User: The target is a YbgC/FadM family acyl-CoA thioesterase from Paracoccaceae, possibly just one domain of it.

Target sequence: MTHECRFRVYYEDTDMAGVMYYANHLKFMERGRSEAVAAAGIDQATLLAGQGLAFVVRRVEIDYHSPARFGEELRVLTRMLRIGGASIEMAQELRVRDRLVASARVTVACMTASGGIGRLSAEIRQALAGLGAGSA

Starting minibinder, 83 residues: SMAELYLEVLRSEELFRRFIEFLKRKGYKGFEIAEELREEMVEKGKFGDGKGSIKMDFKTAEEYIQFLELAKLLAEFAEELAQ

The two are predicted to dock like this:
Amino acid sequence: MTHECRFRVYYEDTDMAGVMYYANHLKFMERGRSEAVAAAGIDQATLLAGQGLAFVVRRVEIDYHSPARFGEELRVLTRMLRIGGASIEMAQELRVRDRLVASARVTVACMTASGGIGRLSAEIRQALAGLGAGSA
Amino acid sequence: SMAELYLEVLRSEELFRRFIEFLKRKGYKGFEIAEELREEMVEKGKFGDGKGSIKMDFKTAEEYIQFLELAKLLAEFAEELAQ
Repeated sequence: MTHECRFRVYYEDTDMAGVMYYANHLKFMERGRSEAVAAAGIDQATLLAGQGLAFVVRRVEIDYHSPARFGEELRVLTRMLRIGGASIEMAQELRVRDRLVASARVTVACMTASGGIGRLSAEIRQALAGLGAGSA
Repeated sequence: SMAELYLEVLRSEELFRRFIEFLKRKGYKGFEIAEELREEMVEKGKFGDGKGSIKMDFKTAEEYIQFLELAKLLAEFAEELAQ
């Protein structure tokens, strides 16, 4: 399943010419990942507070295809590519209507509070696999 | 364009040196990330014509935060140059 959420581009997200600068693509993608994980029934705040586990970005591969501008509505699309015991790989896209703004592959690792490798429980992996079953 | 100015800051030895001094004044600590971004955007030839790609690995959560902060600071520095 592909999760989608939407954000409007405000002046705070752009350079002085009203064009979104490249770091903000990653910011919106991060929000999209958080919403997708929440939609799977995973409460990241509870996971941290109760189990000392957090998701940490380990790798970003992003391609920039076209600019996004002030006032445009970004569609943030997120789907699972791979769900491992300690890491997740996701594919993401940013679009304005049907125009591709950016595409990415993002690898997040599960980390303990001490900075070590955390393990995803079978329940968490199953919840994320429900998202990764593809789009409806 | 501002996108071309961002690339010139990273490409020019003089502007990059000035950008590093700007980062120091702002208290930024992620200089290894700054060099990696320069390599990705300039030396690997991936950016141009409003398109490009970046591939970054992060050993810690702090490095990822440094990467996001760097991009914001690059925009700030470039805007000061344009004034």

What is the site like?

Reply: The binder's strand pairs with target strand residues between R58 and Y64. Its fourth helix lies against target A23, L26 and E30, and a loop carrying D15, Y21 and Y22. All structures and binding changes here are computed from predicted interfaces, not measured.

User: In the binder's strand, F58 packs on target V57, R58 and V60, with a backbone hydrogen bond to R58. What does F58L do?

Reply: It is computed to be strongly unfavorable. The variant has no reliable pose; leucine may be too small to replace the ring.

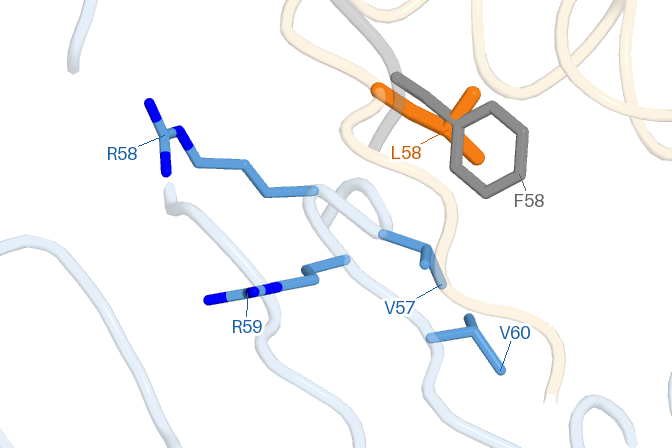
F58L near target V57 to V60, with the old side chain gray, the new one orange and target residues blue. Here and below, any dashes link polar atoms that lie close in one sampled model; the description keeps to bonds found in a majority of the models.

User: What about E79M, where the fourth helix rests on target M16?

Reply: It is computed to be about neutral, so E79 stays. Methionine only grazes target D15, suggesting a peripheral position.

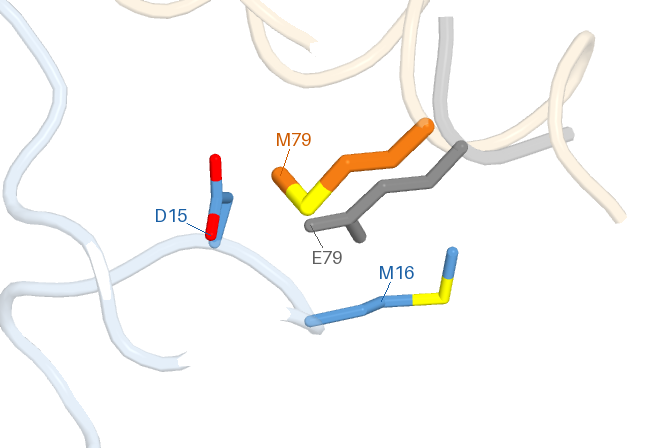
E79M beside target D15 and M16.

User: Binder Y64, in the same helix, hydrogen-bonds to target E30 and packs on V57. And Y64R?

Reply: Expect it to hurt considerably. Arginine forms a salt bridge with E30 but nears the target's positive R33, and packing on target V60 and L26 is lost elsewhere. Those costs probably outweigh the bridge.

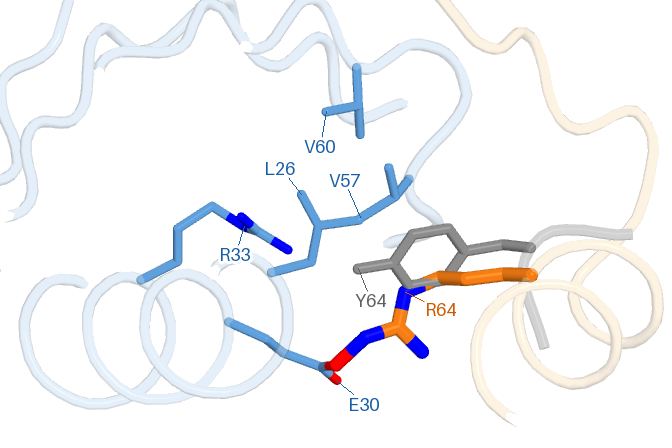
Y64R with target L26, E30, R33, V57 and V60.

User: Further along, L74 packs on target Y22. How does L74A fare?

Reply: The mutation is computed to be very unfavorable. No dependable pose emerges, perhaps because alanine leaves a hydrophobic gap.

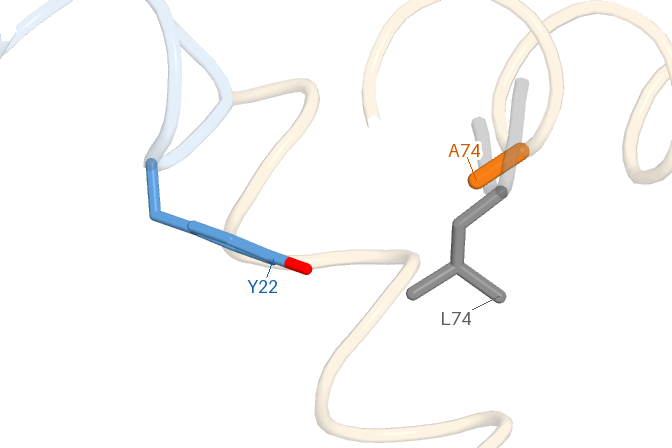
L74A overlaid on the earlier design's pose, with target Y22.

User: G50, in a binder loop, brushes target Y64 and H65. What happens with G50Y?

Reply: It is computed to be favorable and becomes the running best. Tyrosine hydrogen-bonds to target D15 and packs on D15, V19, Y21 and P67. This new patch apparently outweighs losing binder Y64's bond to target E30 and binder A75's contact with target Y21.

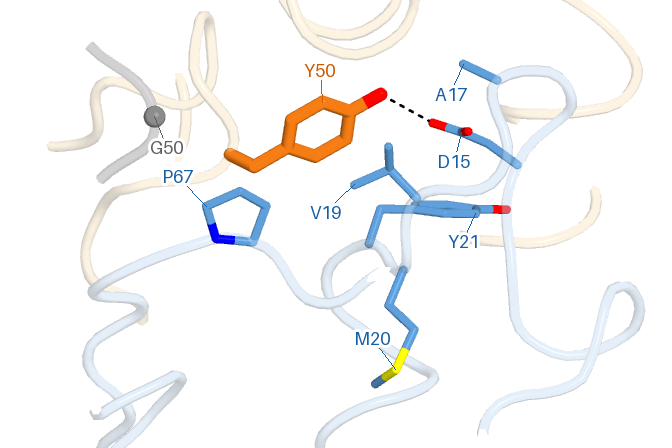
G50Y among target D15, V19, Y21 and P67.

User: And Y50L, replacing the tyrosine on that patch?

Reply: That is expected to hurt badly. Leucine merely skims target Y64 and S66, and probably lacks both the shape for the patch and a hydroxyl for D15.

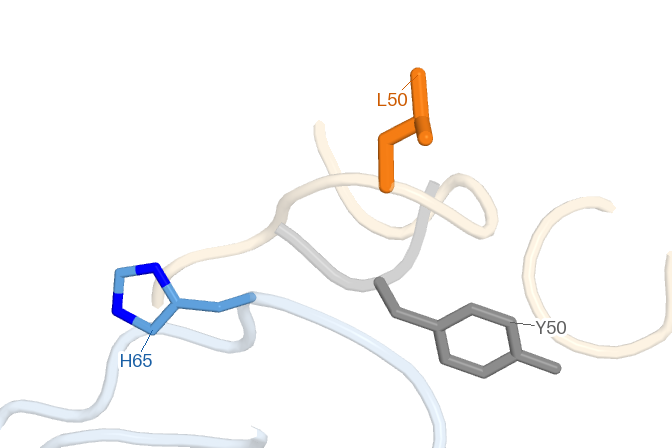
Y50L near target H65, with the old binder overlaid on the new pose.

User: A75, in the fourth helix, now has no steady target contact. What about A75E?

Reply: It is expected to help, and joins G50Y in the running best. Glutamate packs against target D15, while binder F47 leaves target Y22. Both E75 and D15 are acidic, so the contacts do not readily explain the gain.

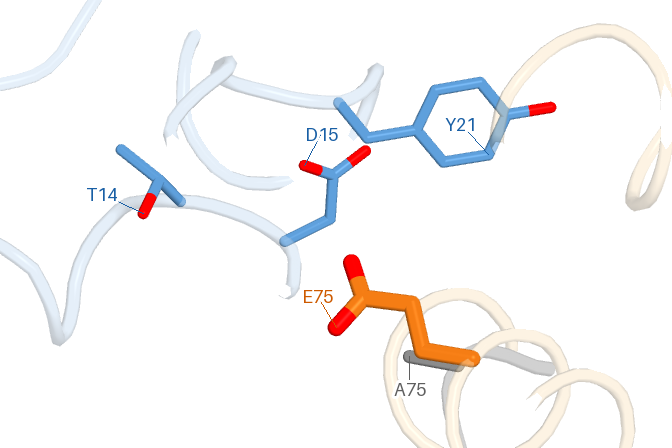
A75E with target T14, D15 and Y21.

User: The binder's loop residue K51 lies on target H65. What does K51R do?

Reply: This mutation is computed to be favorable and is carried forward. Arginine keeps the packing and hydrogen-bonds to the H65 backbone, plausibly through its longer reach. Binder L68 also gains contact with target K27.

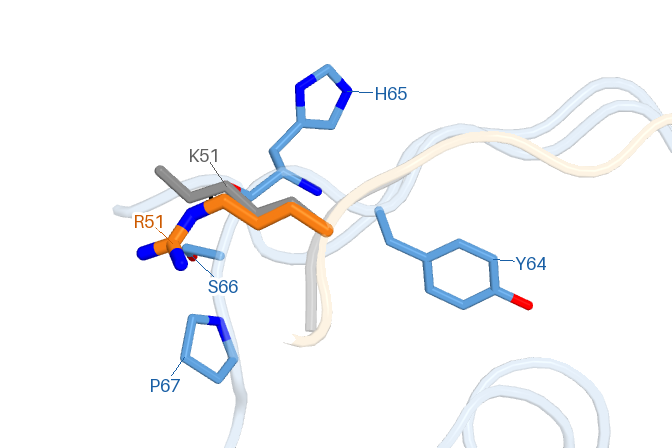
K51R beside target Y64 to P67.

User: L68 now sits on target A23, L26 and K27, helix against helix. How does L68S compare?

Reply: It is computed to be far less favorable. Serine makes no lasting contact, and binder Y6 loses target D15. A small polar residue probably cannot cover this largely nonpolar surface.

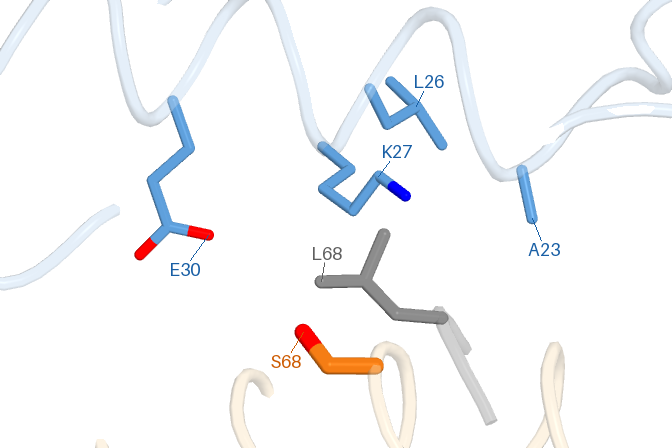
L68S facing target A23, L26, K27 and E30.

User: E75 packs on target D15. What about E75N?

Reply: Asparagine is expected to hurt substantially. It settles on target Y21, which binder Y50 no longer packs against. It may disturb that patch; removing a like charge is evidently not enough.

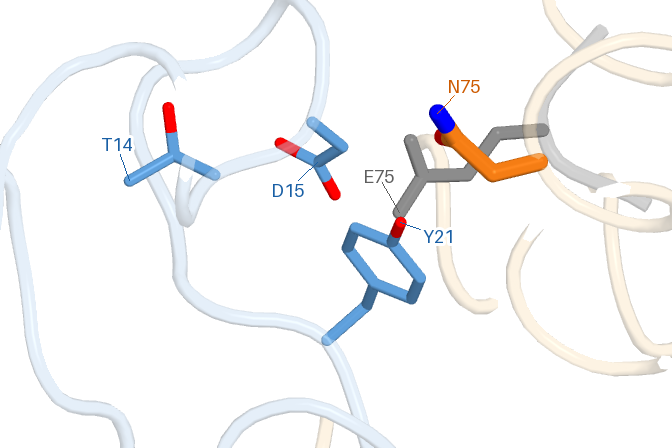
E75N with target T14, D15 and Y21.

User: In the binder's strand, K55 lies against target E61. And K55N?

Reply: The change is computed to be highly unfavorable. Asparagine still touches E61, but the fourth helix loses contacts with target Y22 and A23. Lysine's charge may suit the acidic neighbor, though no salt bridge appears.

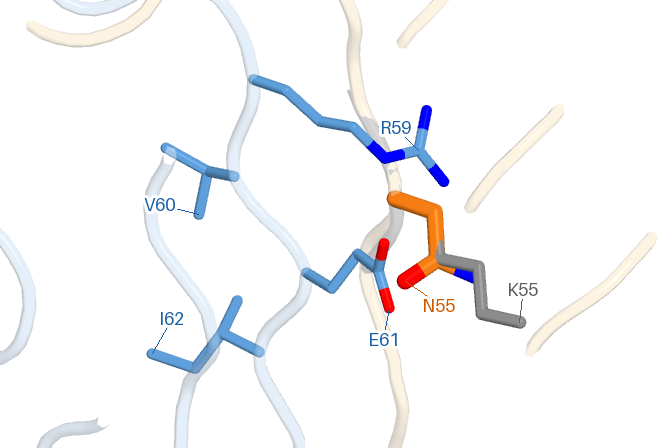
K55N across from target R59 to I62.

User: Y50 bonds to target D15 and covers V19, Y21 and P67. What does Y50H do?

Reply: It is expected to hurt a great deal. Histidine keeps V19 and P67 but misses D15 and Y21. Together with Y50L, this suggests the site needs tyrosine's full length and hydroxyl.

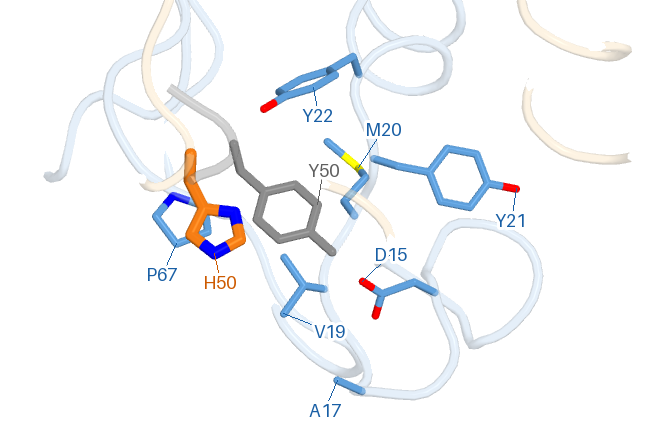
Y50H among target D15, V19, Y21 and P67.

User: G52 makes a backbone hydrogen bond with target Y64. How does G52D fare?

Reply: It is computed to be sharply unfavorable. No trustworthy pose is found; a side chain may crowd the start of the binder's strand.

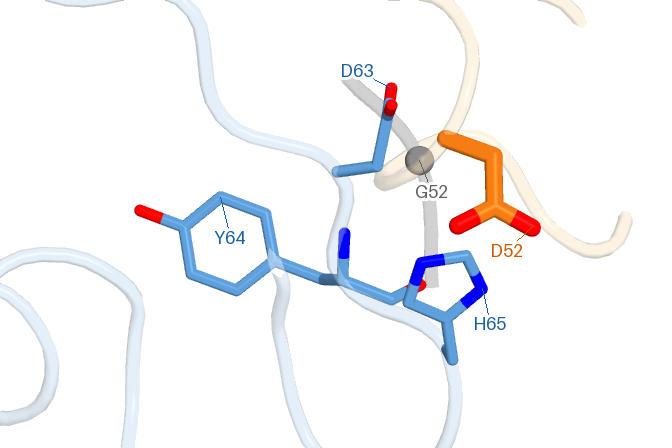
G52D overlaid on the earlier design's pose, with target D63, Y64 and H65.

User: L37, in the third helix, packs on target Y22. What about L37M?

Reply: Methionine is expected to hurt markedly. It holds no steady contact, and binder Y6 trades target D15 for Y22. Leucine's branched shape may fit better.

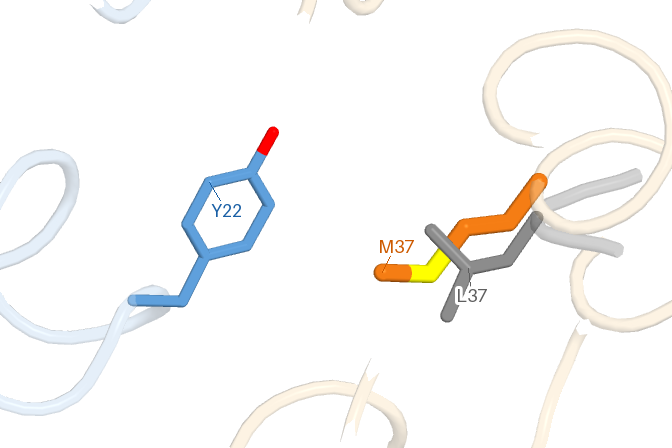
L37M near target Y22.

User: In the fourth helix, L70 only grazes target Y22. And L70M?

Reply: It is computed to be heavily unfavorable. The pose becomes uncertain, which so faint a contact cannot explain. L70 may support the binder's own fold.

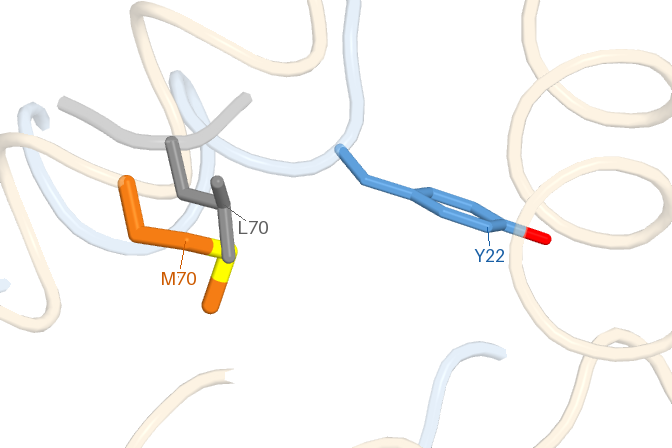
L70M near target Y22.

User: What does G52M do, at the glycine paired with target Y64?

Reply: It is expected to hurt severely. Methionine keeps the backbone bond and packs on target Y22 and Y64, but binder Y6 loses target D15. As with aspartate, added bulk seems the likely problem.

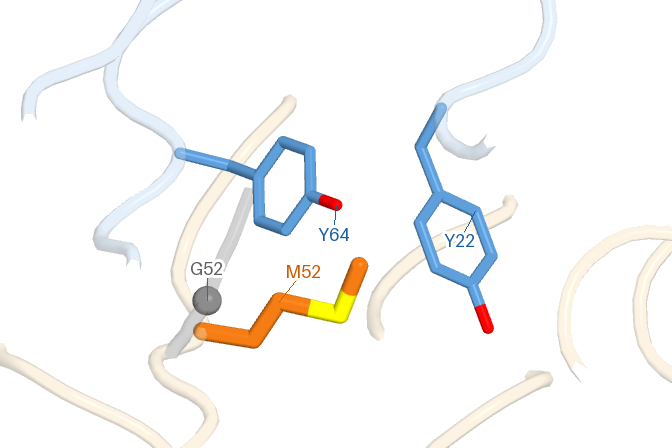
G52M with target Y22 and Y64.

User: What about L68Y, where leucine covers target A23, L26 and K27?

Reply: Tyrosine is computed to be much less favorable. It retains only K27, and binder E75 loses target D15. With serine also disfavored, a midsized hydrophobe seems to fit best.

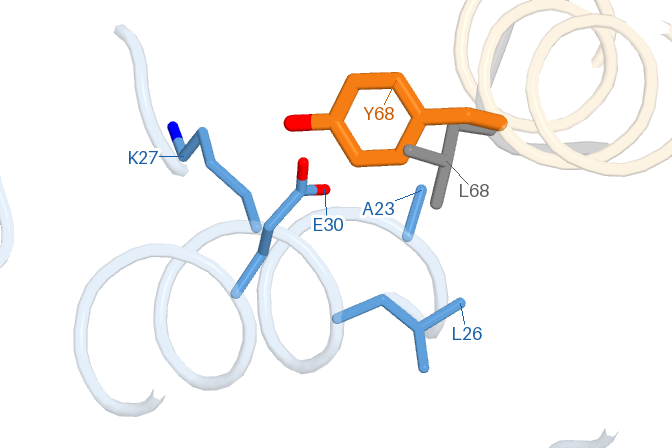
L68Y facing target A23, L26, K27 and E30.

User: M56, in the binder's strand, makes a backbone hydrogen bond with target V60. And M56F?

Reply: Expect it to hurt greatly. The bond survives, but the fourth helix loses contacts with target Y22 and A23, so the rigid ring may shift that helix.

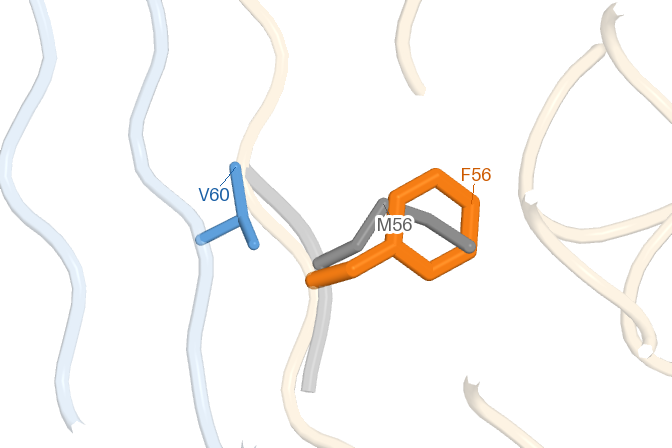
M56F beside target V60.

User: Which design is best overall?

Reply: The one carrying G50Y+K51R+A75E, computed to be far more favorable than the start, with a confidently predicted interface.

Final sequence: SMAELYLEVLRSEELFRRFIEFLKRKGYKGFEIAEELREEMVEKGKFGDYRGSIKMDFKTAEEYIQFLELAKLLEEFAEELAQ

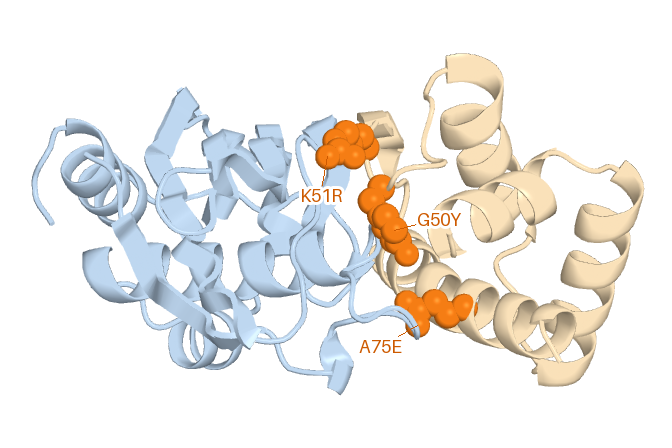
The final complex, with the target pale blue, the binder pale orange and side chains that differ from the start as orange spheres.

User: So what does this target want from a binder?

Reply: The predictions favor a strand whose backbone pairs with target R58, V60, I62 and Y64, with glycine at binder position 52, lysine at 55, flexible methionine at 56 and phenylalanine at 58. Just before the strand, they favor tyrosine at 50, reaching target D15, V19, Y21 and P67, and arginine at 51, bonding to the backbone of target H65.

In the binder's helices, they favor leucine at 68 against target A23, L26 and K27, and leucines at 37, 70 and 74 near target Y21 and Y22. Tyrosine is preferred at 64 and, for unclear reasons, glutamate at 75, while 79 tolerates methionine.

They disfavor a side chain at 52, a positive charge near target R33, and shrinking or reshaping those hydrophobic residues, even by swaps as mild as leucine to methionine.